The target was a bacterial UPF0033 domain-containing protein, or possibly one domain of it: MRLTAEPAQTICDDTGQTYVVDAHLDVRGLICPAPALESLKATMALRPGQVLEIVGDWVESKFEVPAAILRPGFSILAILEDEESDLWKIYVRRDH

The starting binder was a nanobody (VHH) of 112 residues: EVQLVESGGGLVQAGGSLRLSCVASGITGGLKDIAWYRQPPGNERDWVATITRRRTYYADSVKGRFTVSRDNAKNTLYLQMNSLEPEDTATYYCWDFNRLIWGQGTLVTVSS

The predicted pose of the binder on its target:
Amino acid sequence: MRLTAEPAQTICDDTGQTYVVDAHLDVRGLICPAPALESLKATMALRPGQVLEIVGDWVESKFEVPAAILRPGFSILAILEDEESDLWKIYVRRDH
Amino acid sequence: EVQLVESGGGLVQAGGSLRLSCVASGITGGLKDIAWYRQPPGNERDWVATITRRRTYYADSVKGRFTVSRDNAKNTLYLQMNSLEPEDTATYYCWDFNRLIWGQGTLVTVSS
Repeated sequence: MRLTAEPAQTICDDTGQTYVVDAHLDVRGLICPAPALESLKATMALRPGQVLEIVGDWVESKFEVPAAILRPGFSILAILEDEESDLWKIYVRRDH
Repeated sequence: EVQLVESGGGLVQAGGSLRLSCVASGITGGLKDIAWYRQPPGNERDWVATITRRRTYYADSVKGRFTVSRDNAKNTLYLQMNSLEPEDTATYYCWDFNRLIWGQGTLVTVSS
């Protein structure tokens, strides 16, 4: 999985499919449960079809954010991480 | 095609133990970041435990009772569940973070 986008721009996944990123949420420095709660709130504030980039650095939240997003039936489009740092990015879409 | 298949679920009394398995098929390069999630009846799917190449991680509600492990030769992830409580009743799913796929789930029922 590869990120080639600038902020507020497009991303391209490993299959060559591109997505326009409509919004950004930075949850770095927050710990559970705040990153998951903020991620769900921000996703719910989108219009259907819109894509949110979530950036965080707490490892357990990387596992909890997908659960929060999948719960109401939204999509996880990509999960990117850097093995040399704790930084992760999760791309989600509000499907309905 | 890559598939995850969970097994080992069943009915158990409170205080009991179960071991769940998640077998991955159709993969090359082995399992990487794999997790267990669970969905209690009528509720949402919640994170339980994750195993990476280097570490294991657990939700607070299961620390000390559940242990995740894997057998790379068999492409199998395990969840050992001890001291089970009625609130552990759920369908348990494995999730591959790299391929973004779920298994079909295995039901665990803990009776009082």

The site combined a helical stretch of the target, running from Val59 to Arg71, with a neighboring strand bearing Leu77, Ile79 and Glu81. It offered exposed hydrophobic side chains, including Phe63 and Leu70, with charged residues around them. The nanobody met the helical part with CDR2 and framework residues, reached the strand with CDR3, and held Asp33 of CDR1 near the target's Glu81. Residues are numbered sequentially along each chain, without an antibody numbering scheme.

All structures and binding effects described here were computed, and none was measured. Each round introduced mutations into the parent sequence, meaning the best nanobody up to that point, and was judged against it.

## Round 1: Y57A

Y57A reduced predicted binding. In the parent sequence, Tyr57 of CDR2 lay against the target's Val59 and Phe63, and with alanine there the nanobody could not be placed reliably. A methyl group presumably covered too little of that hydrophobic patch.

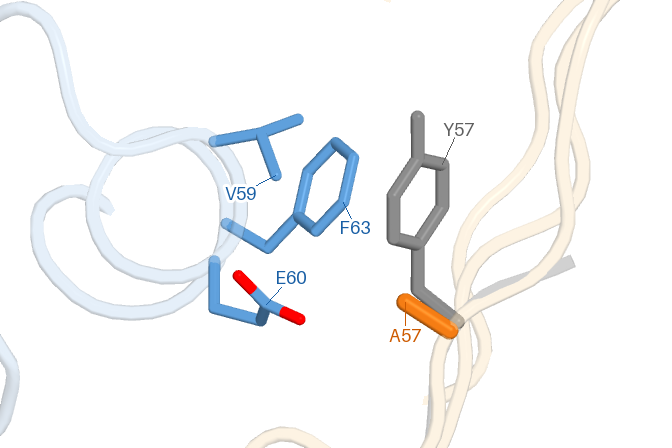
Y57A near target Val59, Glu60 and Phe63, with the variant laid onto the parent's pose, the old side chain in gray, the new one in orange and target residues in blue. The close-ups each come from a single predicted structure, whose polar contacts are dashed; the text counts only contacts that most of the models share.

## Round 2: T50D

T50D was predicted to destabilize the complex. Thr50, also in CDR2, had rested against the target's Phe63, whereas the variant gave no dependable binding geometry. A carboxylate beside an aromatic ring would probably give up water without finding a compensating partner.

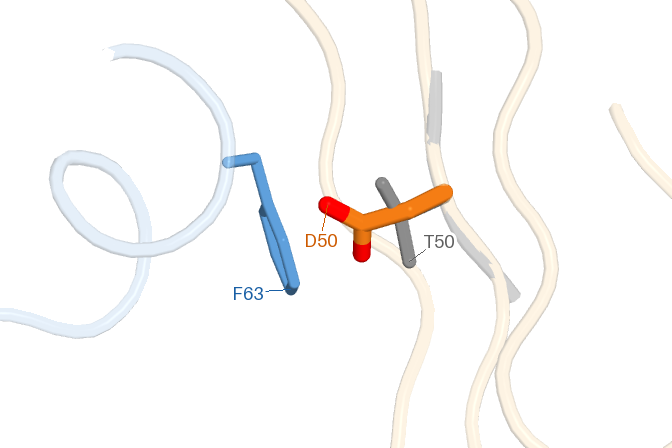
T50D beside target Phe63, with the variant laid onto the parent's pose.

## Round 3: Y57F

With Y57F, predicted binding was essentially unchanged. The phenylalanine met the target's Val59 and Phe63 just as the tyrosine had, suggesting that the ring supplied the useful surface and the hydroxyl added little. The parent sequence was kept.

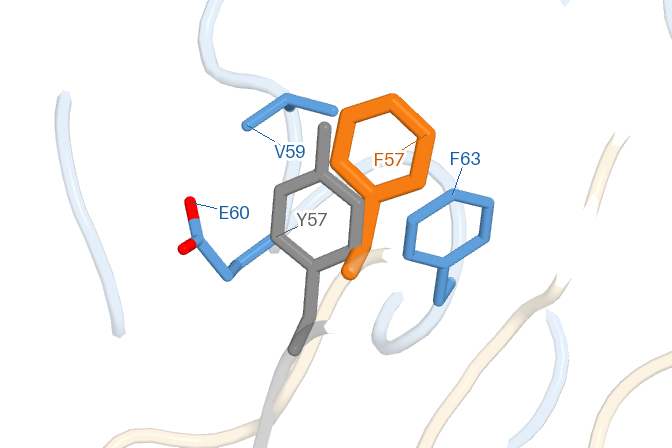
Y57F with target Val59, Glu60 and Phe63.

## Round 4: D33S+Y57N

Predicted binding was reduced by D33S+Y57N, and the model settled on no convincing arrangement. Serine removed the binder's negative charge near target Glu81, while asparagine replaced the ring that had covered target Val59 and Phe63. A small polar residue at position 57 was a plausible liability, given the alanine result, but the two effects could not be separated.

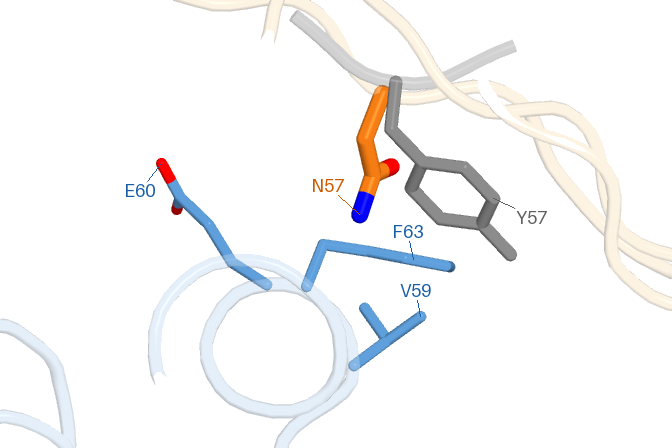
The Y57N mutation of this pair, with target Val59, Glu60 and Phe63.

## Round 5: I34M+R54K

The combination I34M+R54K was predicted to destabilize the complex. Neither Ile34 in CDR1 nor Arg54 in CDR2 had touched the target consistently, yet the variant's placement became uncertain. The contacts did not explain this loss.

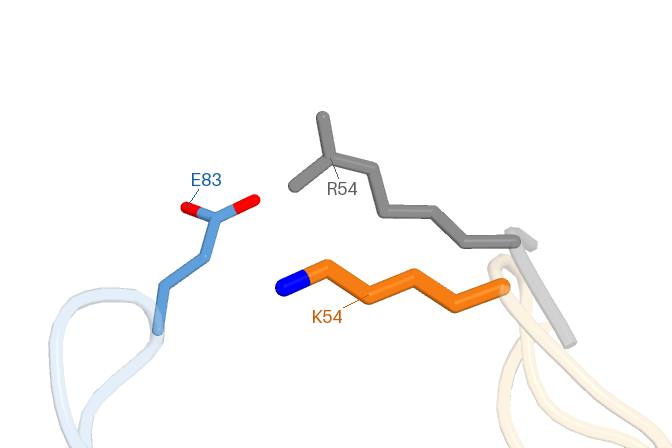
The R54K mutation of this pair, with target Glu83.

## Round 6: L100Y

L100Y greatly reduced predicted binding. Leu100 of CDR3 had nestled against Leu77 and Ile79 on the target's strand, and with tyrosine no reliable complex emerged. The larger, rigid ring may have fitted poorly where a branched aliphatic side chain had been accommodated.

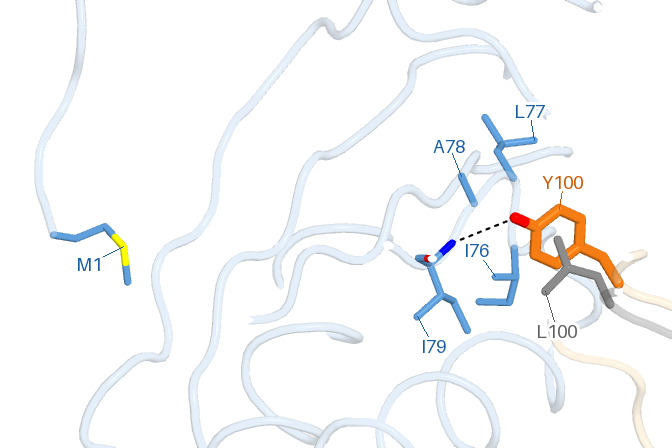
L100Y with target Met1, Ile76, Leu77, Ala78 and Ile79.

## Round 7: T52G+Y57M

T52G+Y57M improved predicted binding. Thr52 in CDR2 had made no regular contact, and the glycine replacing it only grazed the target's Phe63. Where Tyr57 had covered target Val59 and Phe63, Met57 lay along Glu60, Phe63 and Glu64. Elsewhere, the binder's Asp33 gained a salt bridge to target Lys62 and its Trp95 reached target Pro66, while its Trp47 lost contact with Phe63.

A flexible methionine and the room left by glycine may have let the nanobody settle differently against the helix, although neither mutation was tested alone. This variant became the parent sequence.

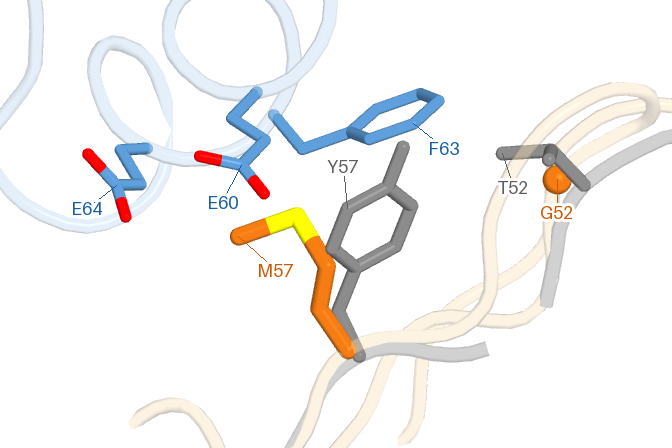
T52G+Y57M with target Glu60, Phe63 and Glu64, showing the old binder laid onto the new pose.

## Round 8: R53H

R53H was predicted to destabilize the complex. Arg53 of CDR2 had formed salt bridges with the target's Glu81 and Glu83, despite lying near the positive Lys62. Histidine, shorter and mostly neutral, only skimmed these residues. Losing the attraction to the acidic patch apparently outweighed any relief from repulsion.

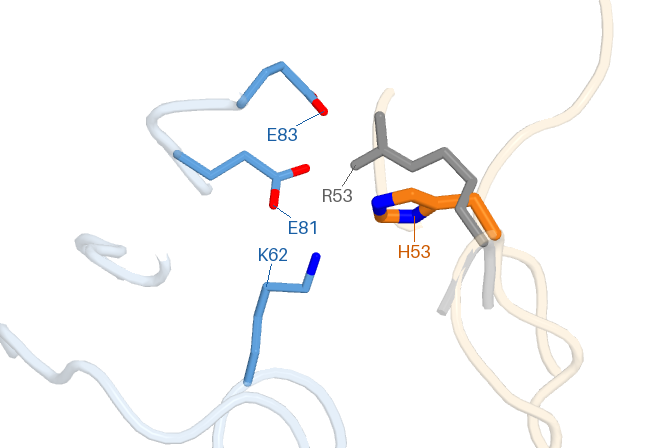
R53H with target Lys62, Glu81 and Glu83.

## Round 9: D33V+T50R

Predicted binding was sharply reduced with D33V+T50R, and no trustworthy pose remained. The binder's Asp33 had paired with target Lys62, and both it and Thr50 had touched target Phe63. Valine could not form that salt bridge, and arginine brought bulk and charge to a position facing the ring. Either could have been responsible.

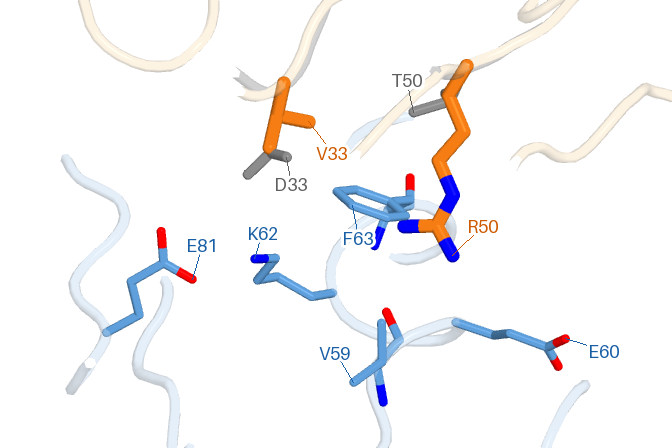
D33V+T50R with target Val59, Glu60, Lys62, Phe63 and Glu81, the variant laid onto the parent's pose.

## Round 10: F97I+L100M

The CDR3 mutations F97I+L100M reduced predicted binding. Phe97 had spanned the target's Phe63, Pro66 and Ile79, but isoleucine no longer reached Pro66. Leu100, which in this parent sequence contacted target Ile76, Ala78 and Ile79, gave way to a methionine that missed Ile79.

The changes spread beyond CDR3. The binder's Asp33 and Arg53 lost their salt bridges to target Lys62 and Glu83, respectively. Target Glu60 lost contact with the binder's Met57 and ended up near its like-charged Asp60, although the binder's Trp47 picked up target Glu60 and Phe63. A poorer CDR3 fit may have shifted the whole interface, with neither mutation's share established.

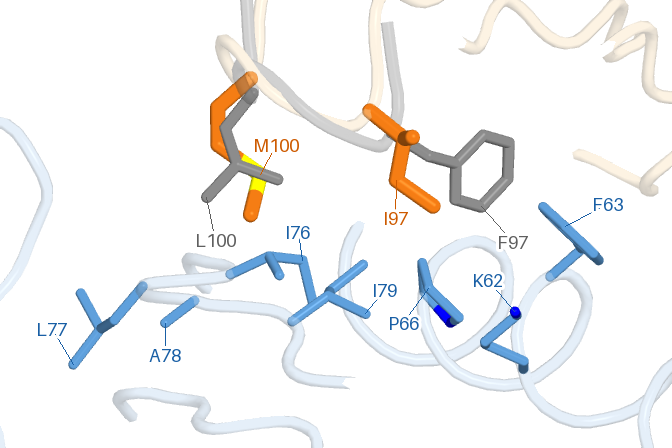
F97I+L100M with target residues including Phe63, Pro66, Ile76, Ala78 and Ile79.

## Round 11: L100R

L100R was predicted to destabilize the complex. The arginine formed a salt bridge with Asp14 in a target loop, hydrogen-bonded to the backbone of target Ile76 and Leu77, and lay against those same residues. However, it gave up leucine's contacts with target Ala78 and Ile79. The new polar interactions, which would have to compete with water, seemed not to repay the lost hydrophobic fit.

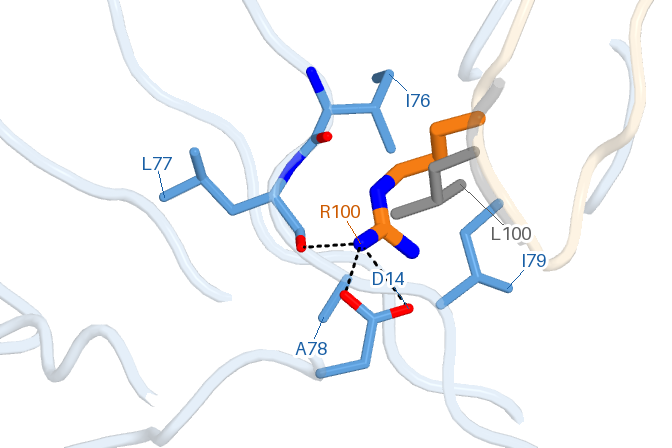
L100R with target Asp14, Ile76, Leu77, Ala78 and Ile79.

## Round 12: D33E

Lengthening the CDR1 acid through D33E reduced predicted binding. Glutamate kept the salt bridge to target Lys62 and remained near the like-charged Glu81, but it lost aspartate's contact with Phe63. New contacts from the binder's Trp47 to target Phe63, and from its Arg53 to target Glu81, did not compensate. Side-chain length therefore appeared to matter even with the charge preserved.

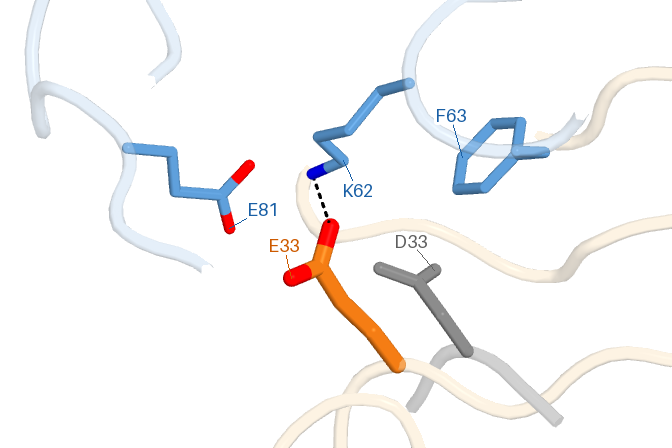
D33E with target Lys62, Phe63 and Glu81.

## Round 13: R54V

R54V was predicted to stabilize the complex. In this parent sequence, Arg54 had formed a salt bridge with the target's Asp86, whereas valine sat against the target's Val59. The binder's Arg53 also lost its bridge to target Glu83. A compact hydrophobic contact with the helix was apparently worth more than these peripheral ion pairs, and R54V was carried forward.

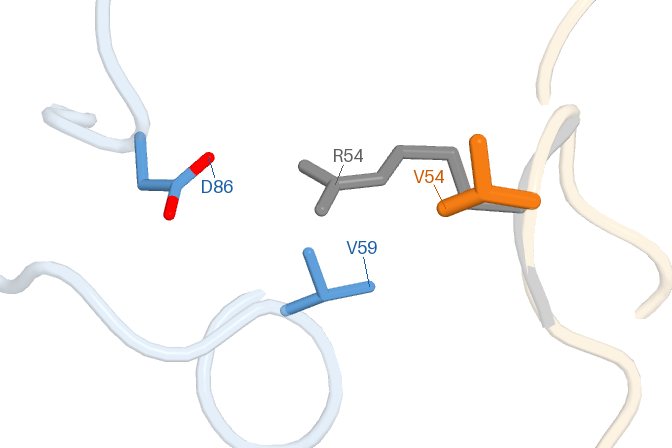
R54V with target Val59 and Asp86.

## Round 14: I34M

On its own, I34M reduced predicted binding. Neither isoleucine nor methionine at this CDR1 position engaged the target consistently. The binder's Trp95 nevertheless lost contact with target Pro66, while its Arg55 gained one with target Val59. Since this position usually points into a nanobody's core, the effect may have been transmitted through the support for the loops.

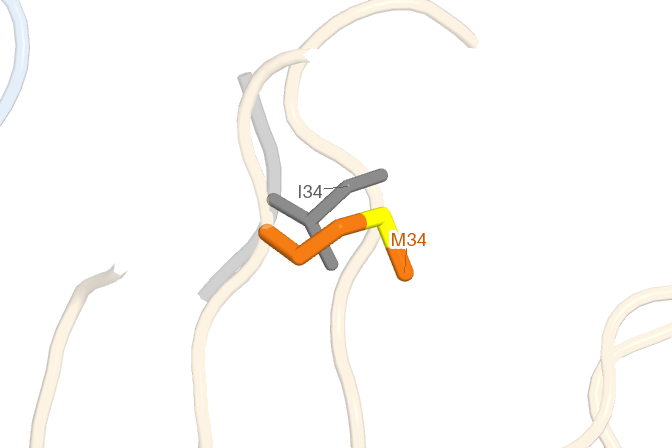
I34M, with no target residue close enough to be drawn.

## Round 15: F97Y

Predicted binding was improved by F97Y. Tyrosine preserved the phenylalanine's contacts with target Phe63, Pro66 and Ile79 and added a hydrogen bond to the backbone of Phe63. The hydroxyl thus seemed to find a partner without disturbing the ring's fit. The mutation joined the parent sequence.

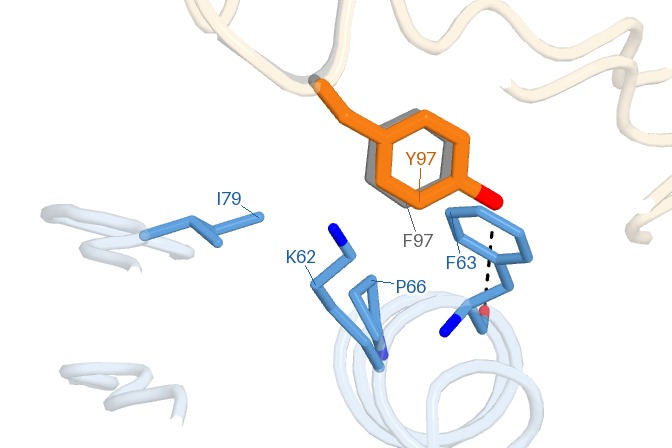
F97Y with target Lys62, Phe63, Pro66 and Ile79.

## Round 16: Y97V

Y97V was predicted to destabilize the complex severely. Valine still touched the target's Phe63 and Ile79, but the Pro66 contact and the backbone hydrogen bond were both gone. The binder's Arg53 regained its salt bridge to target Glu83, which did not offset the loss. A short aliphatic side chain probably left the space between helix and strand underfilled.

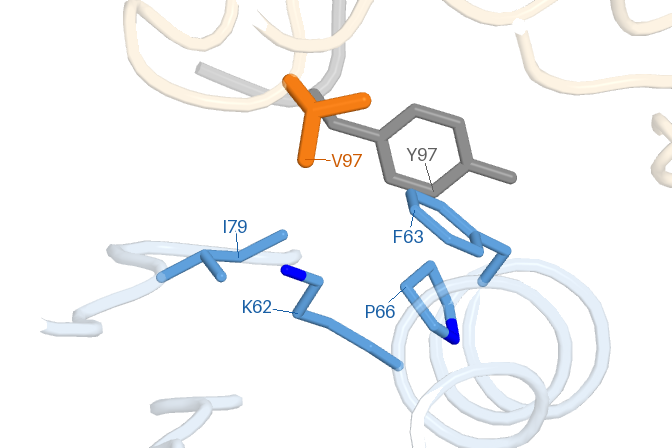
Y97V with target Lys62, Phe63, Pro66 and Ile79.

## The resulting nanobody

The best design came from round 15 and carried T52G+R54V+Y57M+F97Y. Its interface was modelled with confidence, and its predicted binding was greatly improved over the start.

Its sequence was: EVQLVESGGGLVQAGGSLRLSCVASGITGGLKDIAWYRQPPGNERDWVATIGRVRTMYADSVKGRFTVSRDNAKNTLYLQMNSLEPEDTATYYCWDYNRLIWGQGTLVTVSS

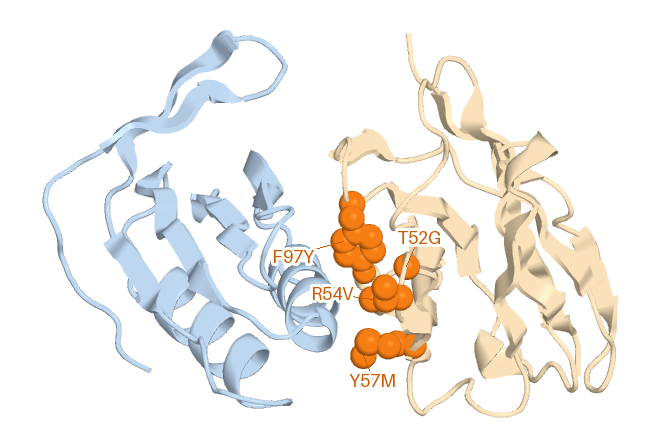
The whole final complex, with the target in pale blue, the binder in pale orange and the side chains that differ from the start as orange spheres.

## What this target wants from a binder

The predictions favored close hydrophobic coverage of the target's Phe63 and the surface leading past Pro66 to Ile79. At binder position 97, that meant an aromatic ring, best of all a tyrosine able to bond to the helix backbone. Leucine was preferred at 100 against the strand, and the small, uncharged threonine at 50. Position 57 appeared to need a sizeable hydrophobic side chain, with methionine doing best in combination with Gly52, while valine at 54 covered target Val59.

Around this center, the models favored the binder's Asp33 opposite target Lys62 and its Arg53 opposite target Glu81. The binder's Tyr37, Trp47, Trp95 and Trp102 covered the target from Pro66 to Leu70, and its Asp46 and Arg55 paired with target Arg71 and Glu60, respectively, though none of these was tested by mutation.

The predictions argued against small side chains at binder positions 57 and 97, charge at 50, tyrosine or arginine at 100, a longer acid at 33, histidine at 53 and methionine at 34. They also discouraged trading hydrophobic fit for a salt bridge at the edge of the site.